# Mutating a minibinder against RuvC

Our target is the crossover junction endodeoxyribonuclease RuvC from Candidatus Liptonbacteria.

Here is its sequence: MTYKTFITTPRKTAPVILGIDPGTSRVGYGLIRGSGTPTLIDCGLLRVRSSPSSSLHHLHEIAQELERLIRKHRPAMVAVEKLYVAKNSKAALAIAQARGVILLAAERHGIPLAEYAPSSVKKAVTGYGAADKKGVARMVKSILHVPKIEGPDDVTDALAVAITAAGEYRFHR

And here is our starting binder: MTPEEVEALAEEFLAQGMAREGVERAARDLLRALAEGEEIPREEAVAMMRWHARAVLERRRRARERQ

Backbone model:
Amino acid sequence: MTYKTFITTPRKTAPVILGIDPGTSRVGYGLIRGSGTPTLIDCGLLRVRSSPSSSLHHLHEIAQELERLIRKHRPAMVAVEKLYVAKNSKAALAIAQARGVILLAAERHGIPLAEYAPSSVKKAVTGYGAADKKGVARMVKSILHVPKIEGPDDVTDALAVAITAAGEYRFHR
Amino acid sequence: MTPEEVEALAEEFLAQGMAREGVERAARDLLRALAEGEEIPREEAVAMMRWHARAVLERRRRARERQ
Repeated sequence: MTYKTFITTPRKTAPVILGIDPGTSRVGYGLIRGSGTPTLIDCGLLRVRSSPSSSLHHLHEIAQELERLIRKHRPAMVAVEKLYVAKNSKAALAIAQARGVILLAAERHGIPLAEYAPSSVKKAVTGYGAADKKGVARMVKSILHVPKIEGPDDVTDALAVAITAAGEYRFHR
Repeated sequence: MTPEEVEALAEEFLAQGMAREGVERAARDLLRALAEGEEIPREEAVAMMRWHARAVLERRRRARERQ
């Protein structure tokens, strides 16, 4: 896995990490505090009402929601999955557009951004690349010490990428 | 996995010197999931025990650094 250089700062408190999973229509987010044993701050879907086929308005709502989360929680890092596109599809293009908005938001706020291959996220969270959705969800809940994660898989996937970034943060210490 | 297999795996990791607090936390989470009727592959149980054992060591390391 290739990861981006992040800014090393002396920290007396655990960093906040924002994980984001842009799906075809929904964008999941997960906020964790990484302190060697990460804890859940918040998670859910970005509050986006427009259809992805309404393109510009949809992207504007995503941007507004990302700005809100960044200003409120001041994450030390933003983590997303890498997008690998073998063919043009409407779904792949919509995800790429949403992803571009996420990258821009992190850059505008001077927040380091890390990108992870989907297989790397799964392996980091579950220890094996063949884990199914239930296995990923069980590991995320166990790691974060929560009995349940409300919402669709997009939320769990966002938390998984945040946990992956938290693990690499500890590795760089 | 069965509950007996989870317990046996936990004993293997304790014998290898993994942090007891973490191994036992993972075992409790796994046993709870099994009691709820979930099927858990051995690889997932291994990963969960390793995660929690490492997390205990990392927490202890960070506590020393704050001094």

Nothing here is measured in a lab: every structure is predicted, and every effect is judged by computation.

## P41S+H52Q

We begin with the binder's Pro41, a loop residue grazing target Tyr128 and Arg138, and His52 in helix 3, which hydrogen-bonds to target Ser142. With P41S+H52Q introduced, predicted affinity falls sharply.

Gln52 still bonds to Ser142, but Ser41 makes no lasting contact, and the binder's Met48 and Trp51 lose some packing. Either mutation might shift how helix 3 sits.

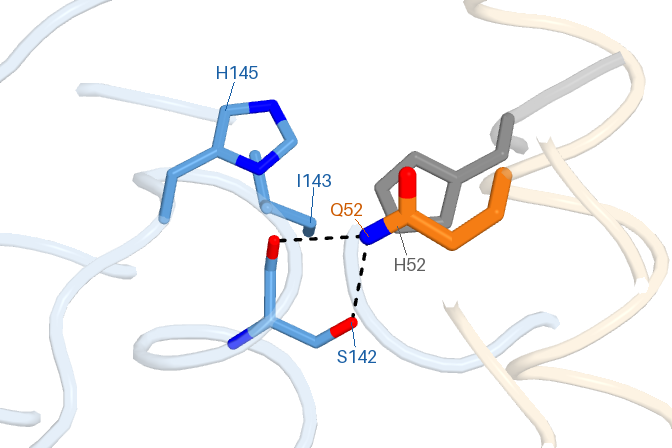
H52Q near target Ser142, Ile143 and His145, with the old side chain gray, the new one orange and the target's residues blue. These views use one predicted model apiece and draw its polar contacts as dashes; the text counts only contacts that most of the models share.

## E38N+P41W

In the binder's loop, Glu38 forms a salt bridge with target Arg138, which Pro41 brushes. E38N+P41W seems to diminish predicted affinity greatly.

No reliable complex emerges, so we can only guess: losing a charge or replacing a rigid proline may unsettle the loop.

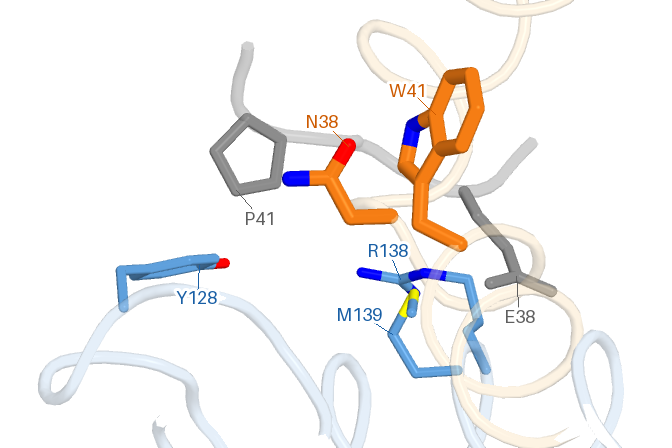
E38N+P41W laid onto the working design's pose, near target Tyr128 and Arg138.

## I40Q+M48D

The binder's Ile40 rests against target Arg138, and its Met48 against target Met139 and Ser142. Put simply, I40Q+M48D is predicted to make this binder stick far less tightly.

The mutant cannot be placed with confidence. Both mutations make hydrophobic side chains polar, and burying aspartate beside Met139 is probably costly.

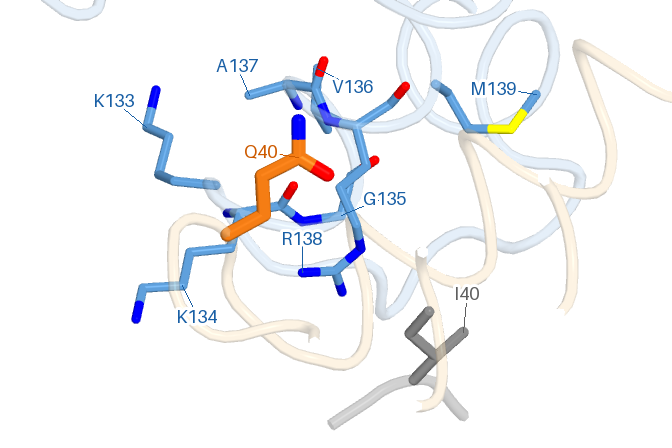
I40Q laid onto the working design's pose, near target Gly135 and Arg138.

## I40V+W51F

Now we pair Ile40, against target Arg138, with the binder's Trp51, which contacts target Pro38, Met139 and Ile143. Introduced into the binder, I40V+W51F gives a predicted affinity that is about conserved.

Val40 keeps its contact, while Phe51 keeps only Ile143. Smaller hydrophobic residues apparently suffice, but the starting sequence remains our working design.

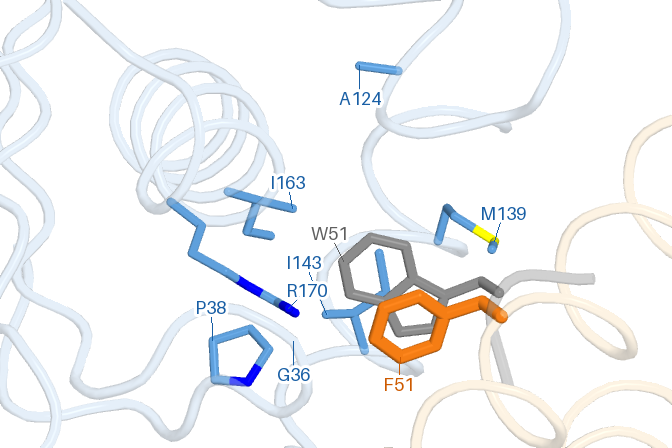
W51F near target Pro38, Met139 and Ile143.

## G22A+R62Q

The binder's Gly22, in helix 2, has no stable target contact, and Arg62, in helix 3, only skims target Ser35, Gly36 and Arg170. With G22A+R62Q introduced, predicted affinity rises, and this becomes the working design.

The contacts are unchanged and don't explain why. Alanine may stabilize the helix, though we cannot separate the two mutations.

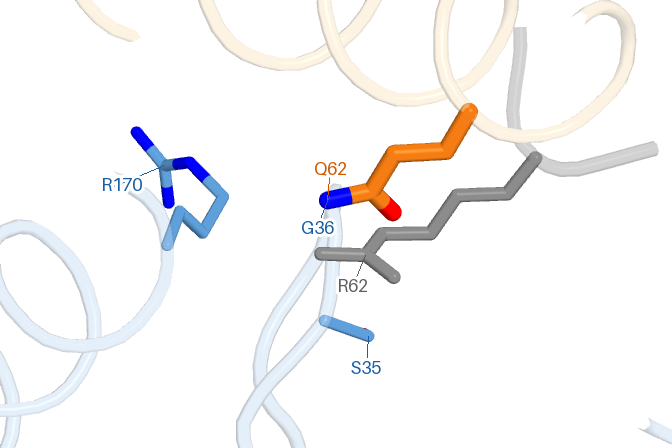
R62Q near target Ser35, Gly36 and Arg170.

## E38D+E43W

The binder's Glu38 pairs with target Arg138, while Glu43, in helix 3, lies against target Tyr128. E38D+E43W seems to diminish predicted affinity.

Yet Asp38 bridges to both Lys134 and Arg138 on the target, and Trp43 touches target Tyr128 and Ala131. The contacts don't account for the loss: more of them need not mean a better design.

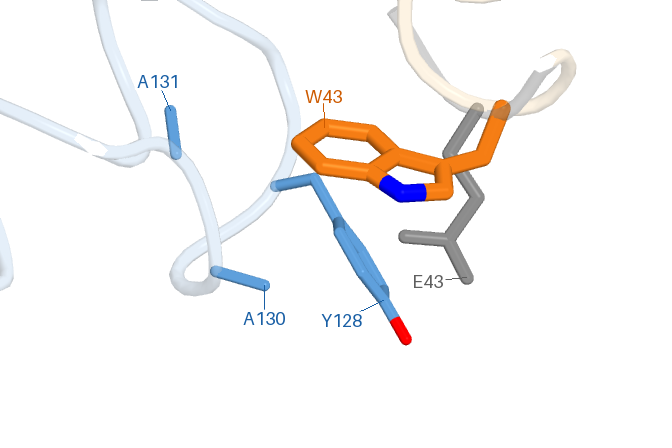
E43W near target Tyr128 and Ala131.

## I40Y+Q67T

The binder's Ile40 leans on target Arg138, and its final residue, Gln67, has no regular partner. Put simply, I40Y+Q67T makes the modelled binder stick much less tightly.

Tyr40 still meets Arg138, and Thr67 stays free. But binder Glu43 loses target Tyr128, and binder Glu44 approaches target Asp132, a like charge. Perhaps the bulky ring displaces this stretch.

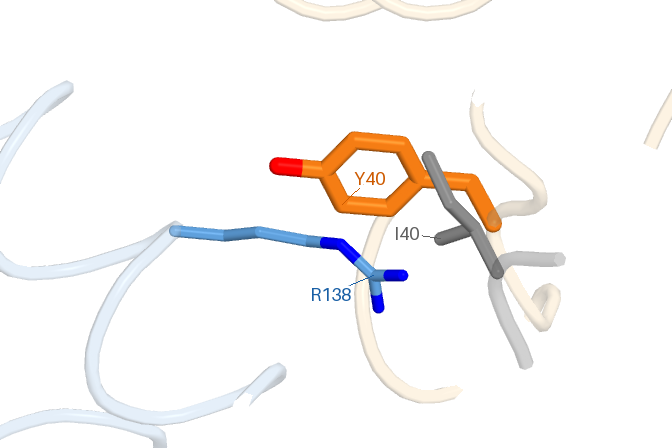
I40Y beside target Arg138.

## W51Y+H52Q

Back on binder helix 3, Trp51 covers target Pro38, Met139 and Ile143, and His52 bonds to target Ser142. Introduced together, W51Y+H52Q gives a predicted affinity that is severely compromised.

Gln52 keeps the bond, and Tyr51 retains only Ile143. Phenylalanine loses the same contacts without an overall penalty, so suspicion falls on tyrosine's hydroxyl or on H52Q, now present in two poor mutants.

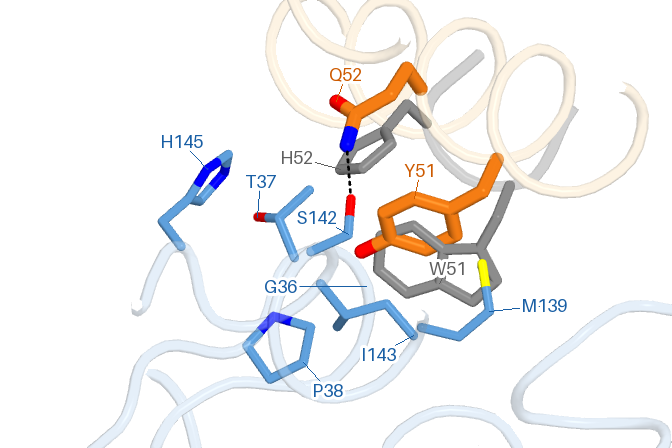
W51Y+H52Q near target Pro38, Met139, Ser142 and Ile143.

## E38Q+E39D

The binder's Glu38 makes its salt bridge with target Arg138, which neighboring Glu39 hardly reaches. With E38Q+E39D introduced, predicted affinity holds roughly steady, and we keep the working design.

Gln38 hydrogen-bonds to Arg138, and Asp39 stays peripheral. A neutral polar partner can apparently stand in for this charge.

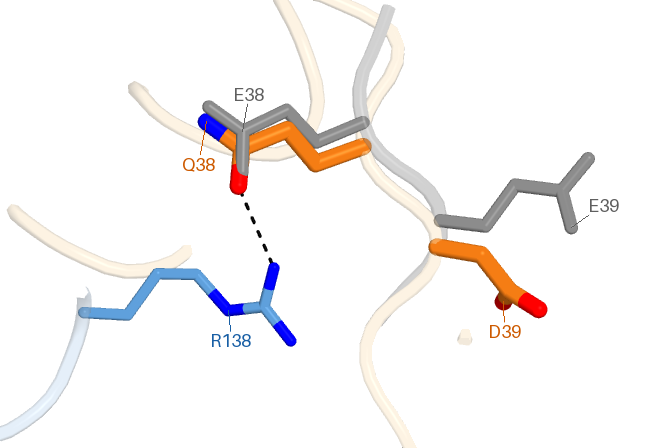
E38Q+E39D beside target Arg138.

## E38W+W51I

Here we change binder Glu38, the partner of target Arg138, and binder Trp51, over target Pro38, Met139 and Ile143. E38W+W51I seems to diminish computed affinity drastically.

We get no trustworthy arrangement to inspect. Tryptophan may be a poor replacement for the loop's polar contact, and isoleucine may lack an aromatic ring's reach.

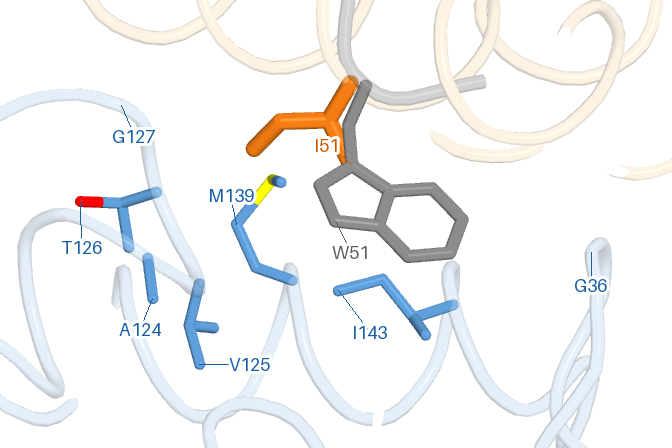
W51I laid onto the working design's pose, near target Met139 and Ile143.

## R25L+E39D

Arg25, in binder helix 2, lies against target His145 and hydrogen-bonds to it, while Glu39 grazes target Arg138. Put simply, R25L+E39D is expected to make the binder stick much as before, and we don't carry it forward.

Leu25 keeps the packing, and Asp39 remains marginal, which suggests that the hydrogen bond is dispensable.

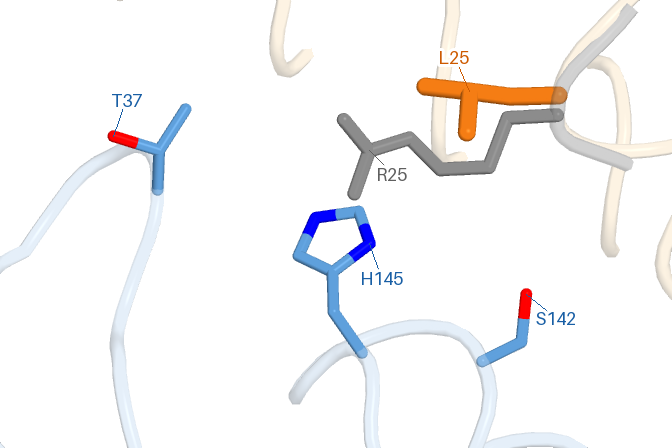
R25L near target Ser142 and His145.

## D29E+E44I

Asp29, in binder helix 2, touches and hydrogen-bonds to target Ser142. Glu44, in helix 3, lies along target Arg138 and forms a salt bridge with it. Introduced into the binder, D29E+E44I gives a predicted affinity that is improved, so we adopt it as the working design.

Glu29 keeps Ser142 and takes up a bridge to Arg138. Ile44 nestles among target Thr126, Gly135, Arg138 and Met139. Binder Ala47 gains Met139, although Ile40 eases off Arg138. The pair plausibly adds hydrophobic burial while preserving charge pairing.

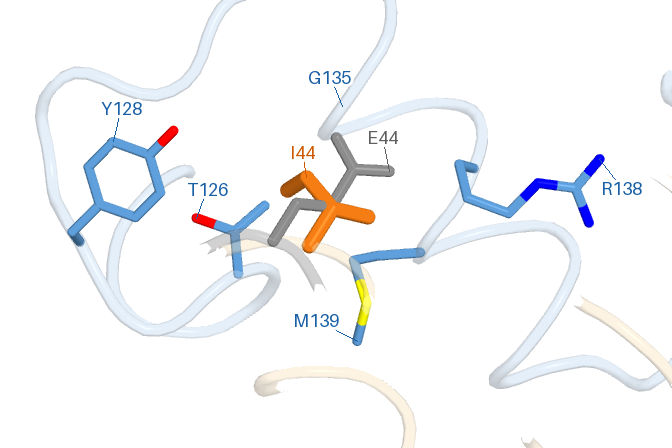
E44I among target Thr126, Gly135, Arg138 and Met139.

## M48F+R59G

The binder's Met48 now touches target Arg138, Met139 and Ser142, and Arg59, further along helix 3, skims target Thr37. With M48F+R59G introduced, predicted affinity falls steeply.

The binder's placement becomes uncertain. A rigid ring may crowd the interface, or glycine may weaken the helix.

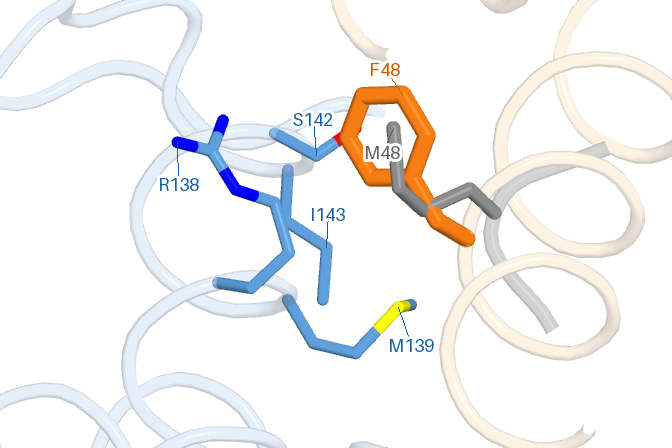
M48F laid onto the working design's pose, near target Arg138, Met139 and Ser142.

## A33R+I40T

The binder's Ala33, in helix 2, and Ile40, in the loop, both just brush target Arg138. A33R+I40T seems to diminish predicted affinity severely.

No convincing complex forms in the model. Arg33 might repel Arg138, and threonine might deprive the loop of hydrophobic support.

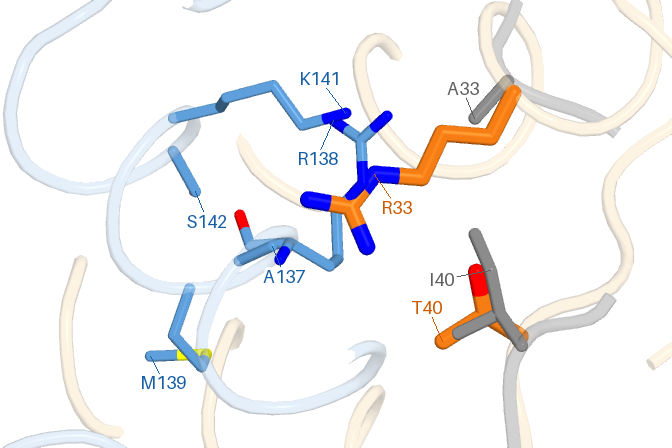
A33R+I40T laid onto the working design's pose, near target Arg138 and Lys141.

## E29D+M48V

The binder's Glu29 links target Arg138 and Ser142, and its Met48 touches both, plus target Met139. Put simply, E29D+M48V makes the modelled binder stick about as before, so the working design stands.

Asp29 keeps both partners, and Val48 keeps Met139 and Ser142. Losses elsewhere, including binder His52's hydrogen bond, may be offset by gains such as a bridge from binder Glu38 to target Lys141.

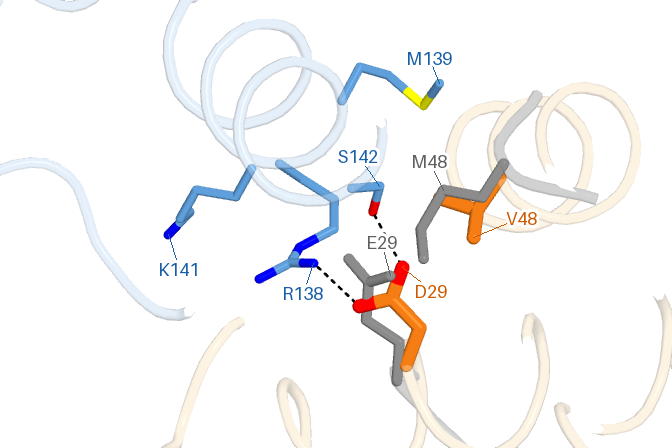
E29D+M48V near target Arg138, Met139, Lys141 and Ser142.

## I44E+H52L

The binder's Ile44 sits among target Thr126, Gly135, Arg138 and Met139, while His52 bonds to target Ser142. Introduced together, I44E+H52L gives a predicted affinity that is badly compromised.

There is no dependable structure to read. Glutamate probably gives up the hydrophobic packing, but earlier designs dock with it, so leucine, whose side chain cannot hydrogen-bond, may share the blame.

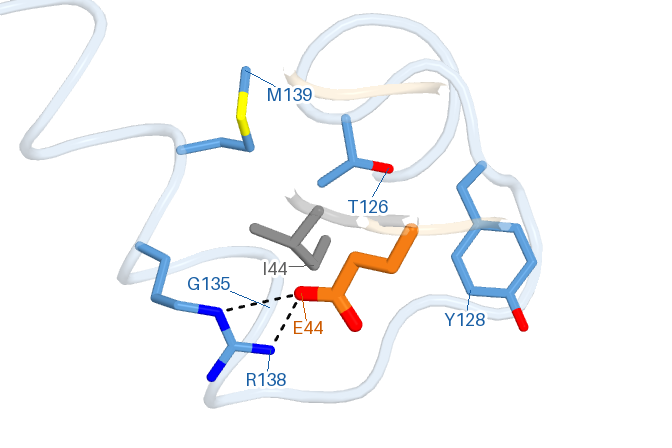
I44E near target Thr126, Gly135, Arg138 and Met139.

## E29H+R59I

The binder's Glu29 holds target Arg138 and Ser142, whereas Arg59 scarcely meets target Thr37. With E29H+R59I introduced, predicted affinity plunges.

The binding geometry is unresolved. Histidine would forfeit the salt bridge, though we cannot exclude an effect of isoleucine on helix 3.

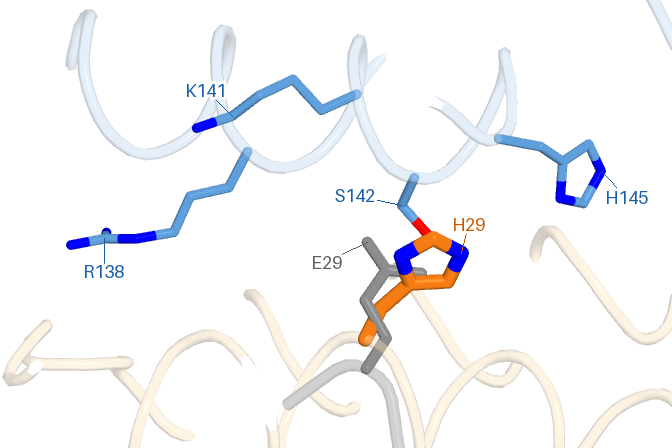
E29H near target Arg138 and Ser142.

## R25S+E29Q

On binder helix 2, Arg25 engages target His145, and Glu29 engages target Arg138 and Ser142. R25S+E29Q seems to diminish predicted affinity.

Ser25 hardly reaches His145, and Gln29 keeps Ser142 but loses the salt bridge. Either loss could matter, and a new bridge from binder Glu38 to target Lys141 apparently doesn't compensate.

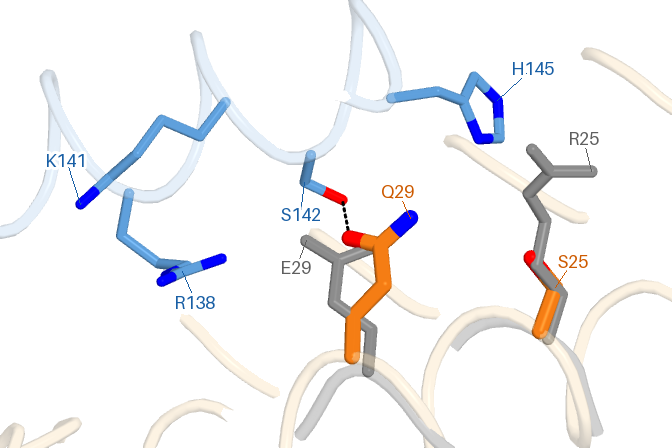
R25S+E29Q near target Arg138, Ser142 and His145.

## What this target wants

Our best design carries G22A+D29E+E44I+R62Q and is predicted to bind better than the start, with a confidently modelled interface.

Here is its sequence: MTPEEVEALAEEFLAQGMAREAVERAARELLRALAEGEEIPREIAVAMMRWHARAVLERRRQARERQ

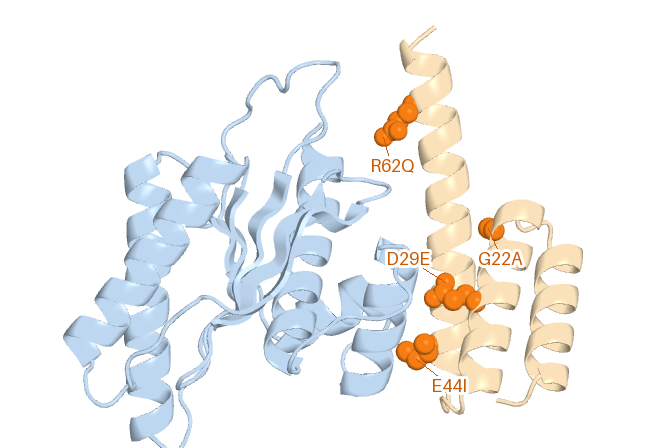
The final complex, with the target pale blue, the binder pale orange and the side chains that differ from the start as orange spheres.

Because the mutations come in pairs, our lessons about single positions are inferences. The predictions favor a hydrophobic face on binder helix 3, covering target Thr126, Met139 and Ile143: isoleucine at 44, alanine at 47, methionine or valine at 48, and tryptophan or phenylalanine at 51.

Around that face, they favor an acid at binder position 29 for target Arg138 and Ser142, histidine at 52 beside Ser142, and glutamate or glutamine at 38 for Arg138. Position 25 suits arginine or leucine, long enough to reach target His145, and position 40 suits isoleucine or valine.

The predictions lean against aspartate or phenylalanine at binder position 48, polar or bulky residues at 40, an added positive charge near target Arg138, and replacing the binder's Pro41 or His52.